The target is the ribonuclease P protein component from an Oscillospiraceae bacterium.

Target sequence: MKRYISIKENKDFKRLYFRGKSFVDPCFVMYVAKGKKGKTRIGITAGKKIGCAVCRNRAKRLIRAAFSSLANRITPGYDFIFVARIRMLEKKSYTIAEGMEKHLRAAGVWCEIPSD

Starting nanobody, numbered sequentially along the chain: DVQLVESGGGLVQPGGSLRLSCAASGFTLSDYGMSWFRQAPGKEREFIGAIIPYRDLTYYADSEKGRFTISRDNSKNTLYLQMNSLRPEDTAVYYCAAGEDYVSRKASEWDYWGQGTLVTVSS

Computed backbone of the complex, before any changes:
């Protein structure tokens, strides 16, 4: 079961990129800002530098898998943008998730007690 | 190997127009966040606007909205700044900047910078 909604509108991407707080990981860049109360939304960008469509789709699946594995620990009410970086294609989803948890904690959106 | 070279600056009358170019080498411009900043004498670098990587979306500082347009030509690996209705307070050195996988309104957070091109708006 997904615990998040996809971000689709350009205004939300612009807001996150330019007014959100950023966290740089070797495998991705994470932007975060407050969103709608009780909601969790994510947007994912994988550019041509990542490779062909298959590689870009794999990068997006890695990010979604990592985020989903952590979703019951994420404070509701925040929006996220993840920008895939080429080095993530060399990694497993659990490695991506470890880095993602580190940045979620640094962003102050981590719950020590998992939600249901 | 990454290099950004601005051009197109010069002297222009108030109310005039000018187009700046930023030629990029050593990387594919469309894969980077790209931005324009300017620095007037004695002032900090001021954000003008940016193109978000991978999405061709532009964002502008409120003070420049409607007068300046950022665009890029991927076939020439070149970023542009079209400036209209120029005023004497637009006099500054104009810089382009590039960020790998990253954009920001803060000058300190960009990876690569050009050397700048001077724009003087005076009658």
């Amino acid at each position: 079961m997904k615990r998040y909604i996809s971000i689709k509108e350009n205004k939300d991407f612009k807001r996150l990129y330019f007014r959100g707080k950023s966290f740089v990981d070797p495998c991705f860049v994470m932007y975060v800002a407050k969103g709608k109360k009780g909601k969790t939304r994510i947007g994912i960008t994988a550019g041509k530098k990542i490779g062909c469509a298959v590689c870009r789709n794999r990068a997006k699946r890695l990010i979604r898998a990592a985020f989903s594995s952590l979703a019951n620990r994420i404070t509701p009410g925040y929006d996220f943008i993840f920008v895939a970086r080429i080095r993530m294609l060399e990694k497993k989803s659990y490695t991506i998730a470890e880095g993602m948890e580190k940045h979620l904690r640094a962003a102050g959106v981590w719950c020590e007690i998992p939600s249901d | 190997d990454v290099q950004l070279v601005e051009s197109g600056g010069g002297l222009v009358q108030p109310g005039g127009s000018l187009r700046l170019s930023c030629a990029a080498s050593g990387f594919t411009l469309s894969d980077y966040g790209m931005s324009w900043f300017r620095q007037a004498p004695g002032k900090e670098r001021e954000f003008i606007g940016a193109i978000i990587p991978y999405r061709d979306l532009t964002y502008y500082a409120d003070s420049e909205k409607g007068r300046f347009t950022i665009s890029r030509d991927n076939s020439k690996n070149t970023l542009y700044l079209q400036m209209n209705s120029l005023r004497p307070e637009d006099t500054a050195v104009y810089y382009c900047a590039a960020g790998e996988d990253y954009v920001s309104r803060k000058a300190s957070e960009w990876d690569y910078w050009g050397q700048g091109t001077l724009v003087t708006v005076s009658s």

All structures and outcomes here are a structural model's predictions, plausible but untested by experiment.

## Round 1: Asp31Trp, Ala50Val, Leu57Ser

Q: The binder's Asp31, Ala50 and Leu57 touch target Lys49, Phe18 and Asn10, respectively. What do Asp31Trp, Ala50Val and Leu57Ser do together?

A: The variant underperforms in silico. It has no reliable placement on the target, and no single substitution can be blamed. The starting design remains the template, the best so far.

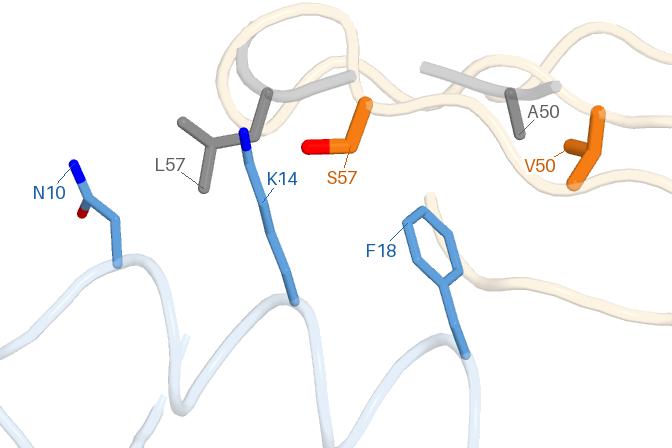
Leu57Ser and Ala50Val, old side chains gray and new ones orange, with target Asn10, Lys14 and Phe18 in blue. Only one of the repeated predictions is pictured each time, with dashes for its possible hydrogen bonds; a bond that most other predictions lack is treated as absent in the text.

## Round 2: Glu100Asp

Q: Binder Glu100 forms a salt bridge with target Lys49. How does Glu100Asp, one carbon shorter, compare?

A: Predicted affinity decreases sharply. The complex becomes uncertain, suggesting that reach matters here as well as charge.

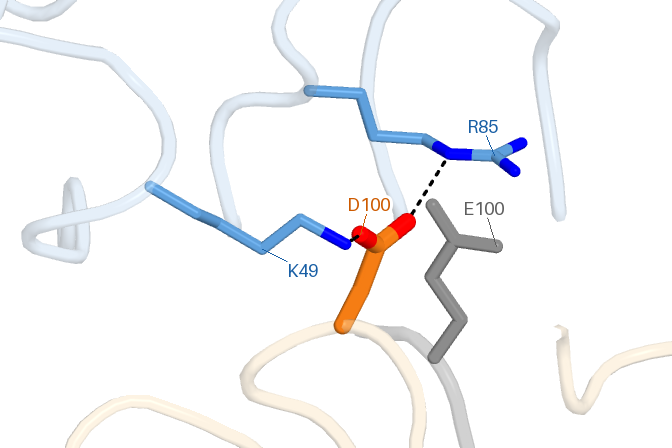
Glu100Asp with target Lys49 and Arg85.

## Round 3: Asp31Asn, Glu100Asp, Arg105Lys

Q: Binder Asp31 and Glu100 meet target Lys49, while binder Arg105 rests on target Phe18. What follows from Asp31Asn, Glu100Asp and Arg105Lys?

A: The combination is inferior by the score and lacks a dependable pose. Glu100Asp may contribute, though it costs more alone.

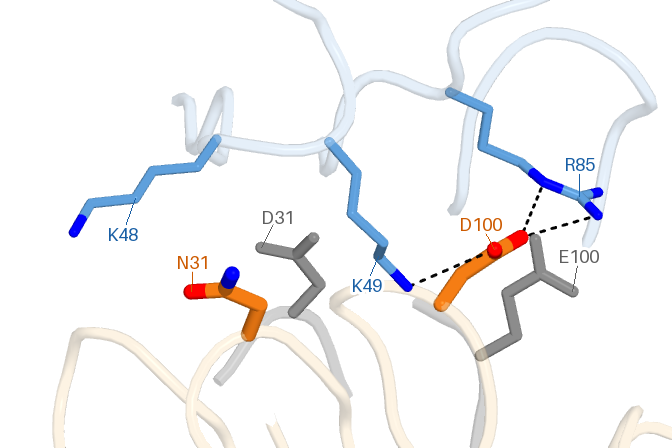
Glu100Asp and Asp31Asn with target Lys48, Lys49 and Arg85.

## Round 4: Val103Ser

Q: Val103, in the binder's CDR3 loop, lies against target Tyr17 and Phe18, and its backbone hydrogen-bonds to target Tyr31. What does Val103Ser do?

A: This is expected to be a far weaker binder. No clear pose emerges; small, polar serine probably cannot cover those aromatic rings as valine does.

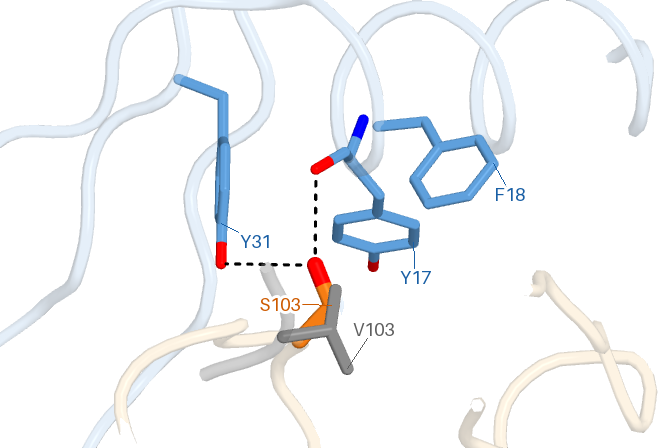
Val103Ser with target Tyr17, Phe18 and Tyr31.

## Round 5: Tyr59Phe

Q: Binder Tyr59, in CDR2, touches target Phe18 and hydrogen-bonds to target Arg19. What happens when Tyr59Phe removes its hydroxyl?

A: Predicted affinity decreases. The new contacts are uncertain, but phenylalanine cannot make that hydrogen bond, a likely cause.

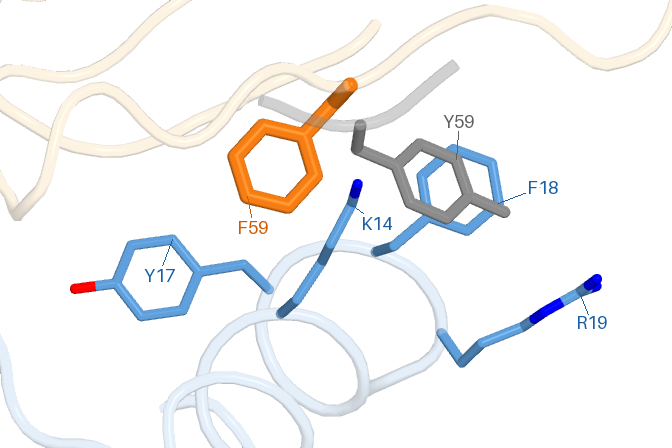
Tyr59Phe with target Lys14, Tyr17, Phe18 and Arg19.

## Round 6: Tyr102Phe

Q: Binder Tyr102, in CDR3, contacts target Val29 and Tyr31. What about the same change here, Tyr102Phe?

A: Predicted affinity is about unchanged, and the template stays. The ring now meets target Val24, and the hydroxyl appears dispensable.

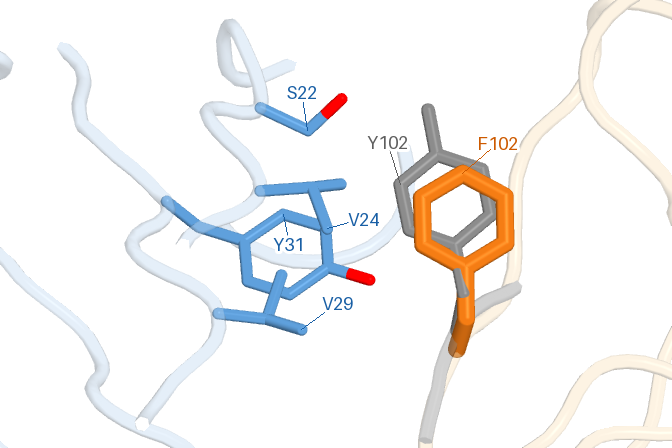
Tyr102Phe with target Ser22, Val24, Val29 and Tyr31.

## Round 7: Leu57Met

Q: Binder Leu57, in CDR2, leans on target Asn10. How does Leu57Met fare?

A: It roughly matches the template in silico and is not kept. Methionine touches target Asn10 and also Lys14; another hydrophobic chain of similar size seems to serve equally well.

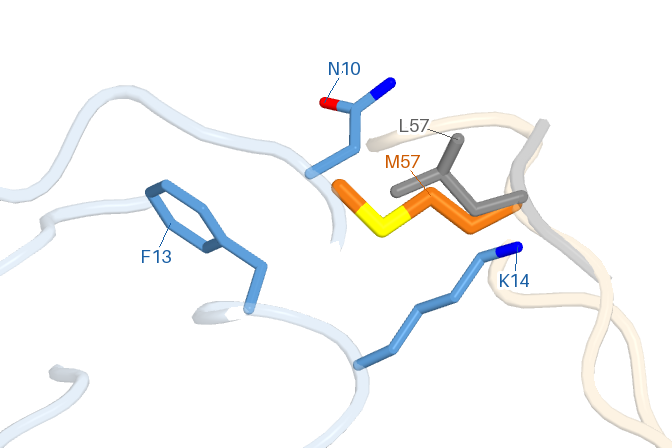
Leu57Met with target Asn10, Phe13 and Lys14.

## Round 8: Tyr54Asp

Q: Binder Tyr54, in CDR2, covers target Thr45, Gly47 and Val83. What comes of Tyr54Asp, trading a ring for a short acid?

A: It outperforms the template in silico and replaces it. Aspartate hydrogen-bonds to target Tyr17 and Thr45. Binder Arg55 gains contact with target Asn10, and binder Leu57 with target Phe13 and Tyr17, although binder Glu100 loses its salt bridge to target Lys49. The smaller residue may let CDR2 settle closer.

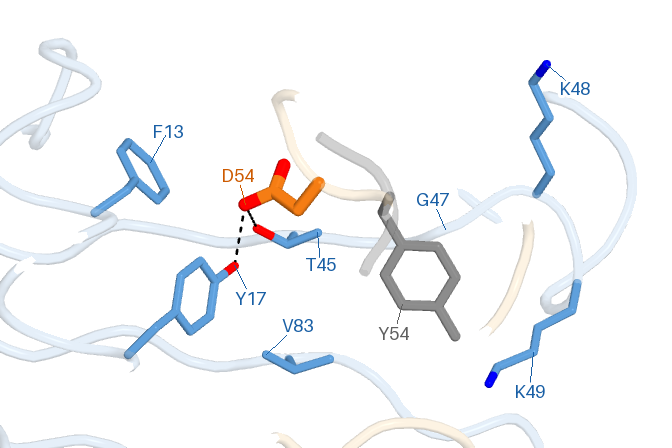
Tyr54Asp with target Tyr17, Thr45, Gly47, Val83 and neighbours.

## Round 9: Arg55Ile

Q: Binder Arg55 now hydrogen-bonds to target Asn10 and lies along target Phe13. What is the effect of Arg55Ile?

A: Predicted affinity decreases. Isoleucine finds no lasting contact, and binder Asp54 loses its hydrogen bonds to target Tyr17 and Thr45. Arginine's long, polar side chain may hold this loop in place.

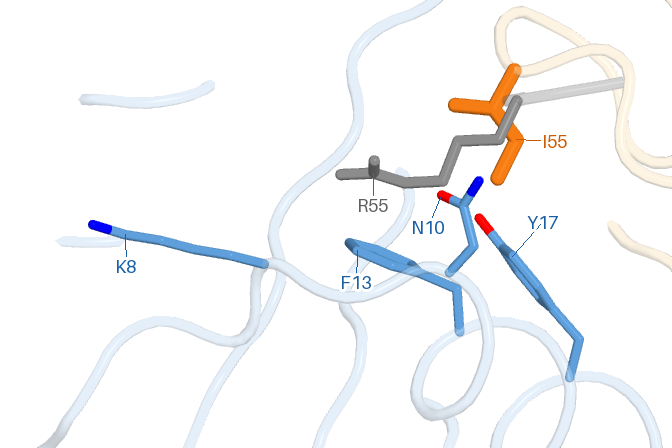
Arg55Ile with target Lys8, Asn10, Phe13 and Tyr17.

## Round 10: Arg55Glu

Q: And if Arg55Glu reverses the charge beside target Asn10 and Phe13?

A: A weaker binder is expected. Glutamate makes no stable contact, and binder Asp54 trades its hydrogen bonds for one to the backbone of target Lys48. Binder Glu100 regains its salt bridge to target Lys49, apparently without making up for the arginine.

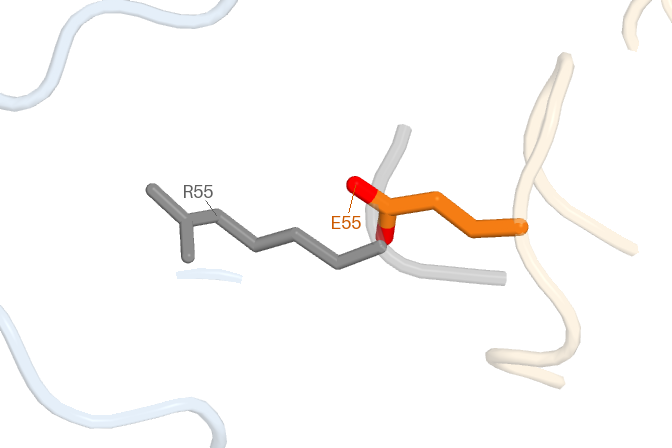
Arg55Glu, with the old binder laid onto the new pose and no target residue near enough to draw.

## Round 11: Tyr102Leu

Q: In this template, binder Tyr102 hydrogen-bonds to target Ser22 and touches target Val24 and Val29. Where does Tyr102Leu lead?

A: Predicted affinity increases greatly, making this the template. Leucine sits against target Tyr31, while binder Arg55 loses some contact with target Asn10. Since phenylalanine makes little difference on the earlier template, a compact aliphatic shape may suit this hydrophobic strand surface better than a ring. The contacts alone do not explain so large a gain.

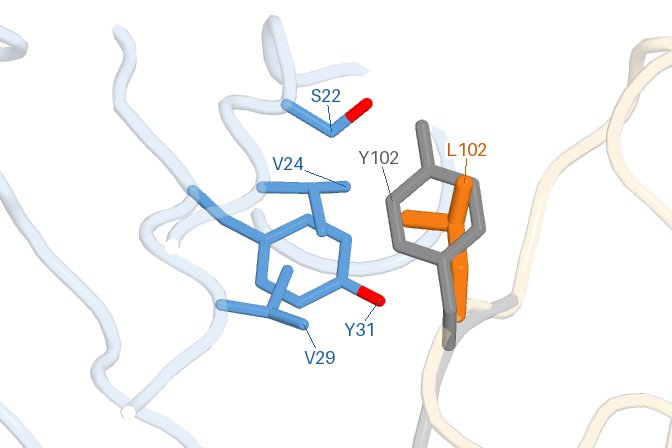
Tyr102Leu with target Ser22, Val24, Val29 and Tyr31.

## Round 12: Ile52Ser, Asp101Gly, Glu109Arg

Q: Binder Ile52 touches target Tyr17 and Phe18, binder Asp101 forms salt bridges with target Lys49 and Arg85, and binder Glu109 grazes target Ser22. What do Ile52Ser, Asp101Gly and Glu109Arg yield?

A: The result is superior by the score and becomes the template. On the binder, Ser52 keeps the aromatic contacts, Gly101's backbone hydrogen-bonds to target Tyr31, and Arg109 bonds to target Ser22. Binder Asp31 also gains bonds to the backbone of target Lys48 and Lys49. These may outweigh the lost salt bridges, including binder Asp62's with target Arg19, and reduced packing on target Phe18. No substitution can take sole credit.

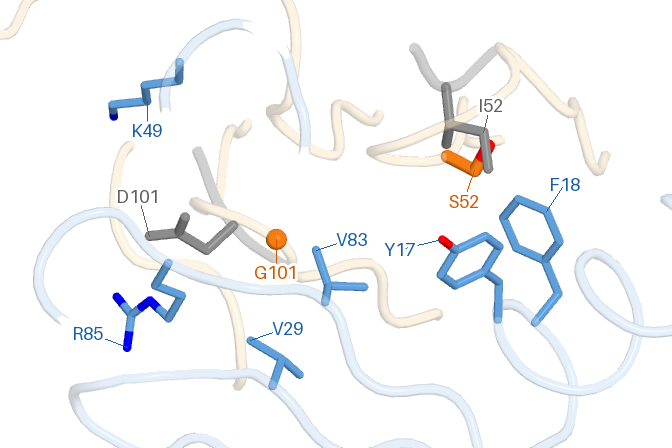
Asp101Gly and Ile52Ser with target Tyr17, Phe18, Lys49, Arg85 and neighbours.

## Round 13: Pro53Tyr

Q: Binder Pro53, in CDR2, rests on target Tyr17. What does Pro53Tyr bring?

A: It underperforms badly in silico. Tyrosine hydrogen-bonds to target Thr45 and touches target Gly47 and Val83, but binder Asp31 loses contact with Gly47 and its bond to target Lys48, and binder Ser52 leaves target Phe18. Added bulk, or the loss of proline's rigidity, probably unsettles these neighbours.

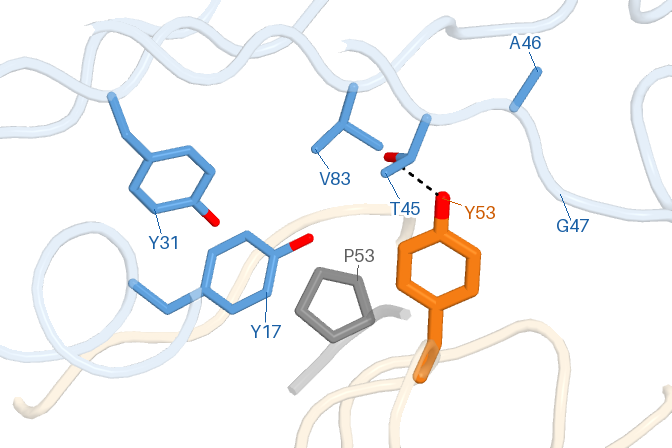
Pro53Tyr with target Tyr17, Thr45, Gly47, Val83 and neighbours.

## Round 14: Leu57His

Q: Binder Leu57 now nestles among target Asn10, Phe13, Lys14 and Tyr17. How does Leu57His compare?

A: It is inferior by the score. Histidine bonds to the backbone of target Asn10 and reaches target Phe18 but leaves Tyr17, while binder Arg55 loses its bond to the backbone of target Lys8. With methionine tolerated earlier, this helix face seems to prefer a flexible, nonpolar chain.

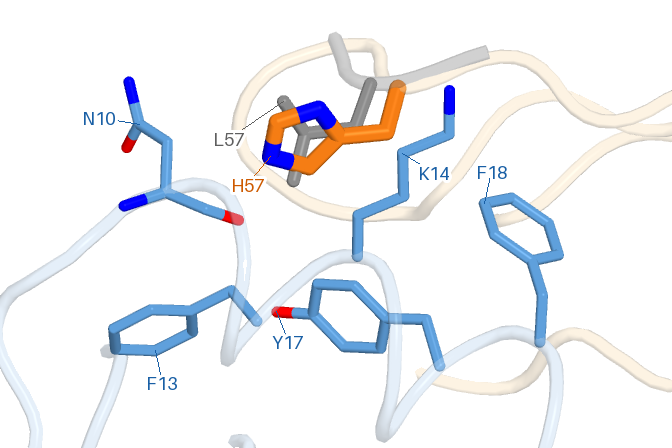
Leu57His with target Asn10, Phe13, Lys14, Tyr17 and Phe18.

## Round 15: Val103Lys

Q: Binder Val103 sits among target Tyr17, Phe18 and Tyr31. What happens with Val103Lys?

A: Predicted affinity decreases steeply, and the binder cannot be placed reliably. As with serine, a polar side chain seems ill suited to this aromatic patch, and burying a charge is generally costly.

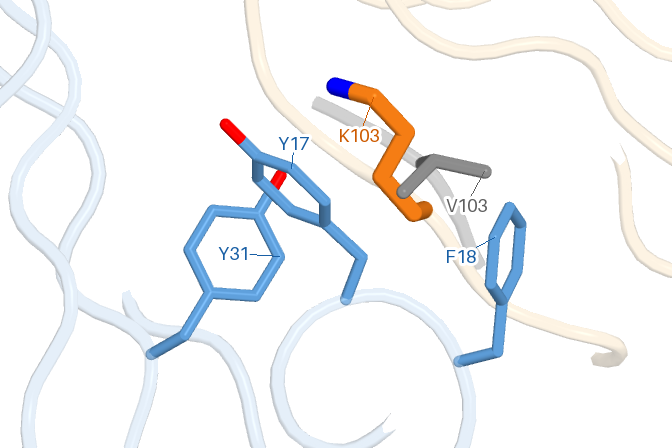
Val103Lys laid onto the earlier design's pose, with target Tyr17, Phe18 and Tyr31.

## Round 16: Arg109Ala

Q: Binder Arg109, in CDR3, hydrogen-bonds to the side chain and backbone of target Ser22. What does Arg109Ala change?

A: The variant is expected to be a much weaker binder. Alanine keeps no hold on the target, and binder Tyr32, Ser52 and Arg55 also lose interactions. Arginine likely anchors this edge of the interface.

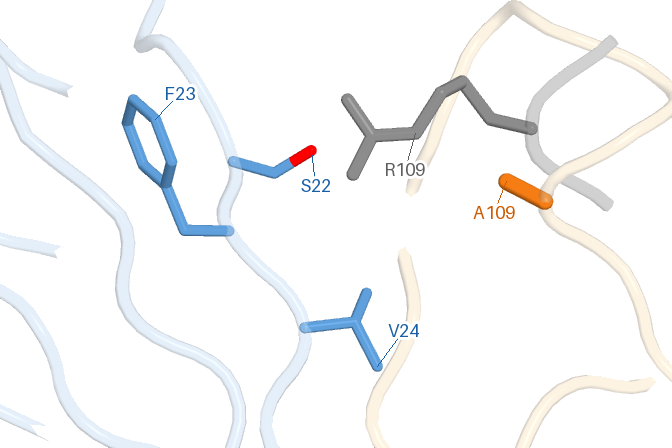
Arg109Ala with target Ser22, Phe23 and Val24.

## What the predictions favor

The best design comes from round 12. It carries Ile52Ser, Tyr54Asp, Asp101Gly, Tyr102Leu and Glu109Arg, far outperforms the start in silico, and has a confidently modelled interface.

Final sequence: DVQLVESGGGLVQPGGSLRLSCAASGFTLSDYGMSWFRQAPGKEREFIGAISPDRDLTYYADSEKGRFTISRDNSKNTLYLQMNSLRPEDTAVYYCAAGEGLVSRKASRWDYWGQGTLVTVSS

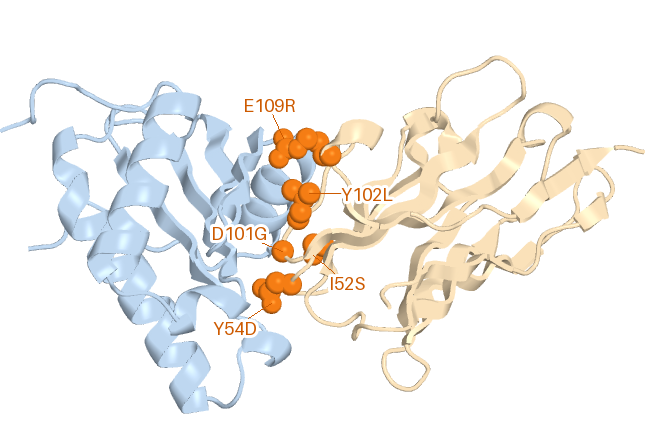
The final complex, target pale blue and binder pale orange, with side chains that differ from the start as orange spheres.

The predictions favor compact hydrophobic binder residues against the target's aromatic helix face and nearby strands: valine at 103, leucine at 102, and leucine or perhaps methionine at 57. Around them, they favor hydrogen bonds from binder to target: Asp54 to Thr45, Arg55 to Lys8 and Asn10, Tyr59 to Arg19, and Arg109 to Ser22. Binder position 100 appears to need glutamate's reach, and ends up paired with target Arg85. Binder Ser52 and Gly101 are supported only as part of a combination.

They disfavor polar or charged residues at binder position 103, a bulky ring replacing Pro53, histidine at 57, removing Tyr59's hydroxyl, shortening Glu100, and giving up arginine at 55 or 109.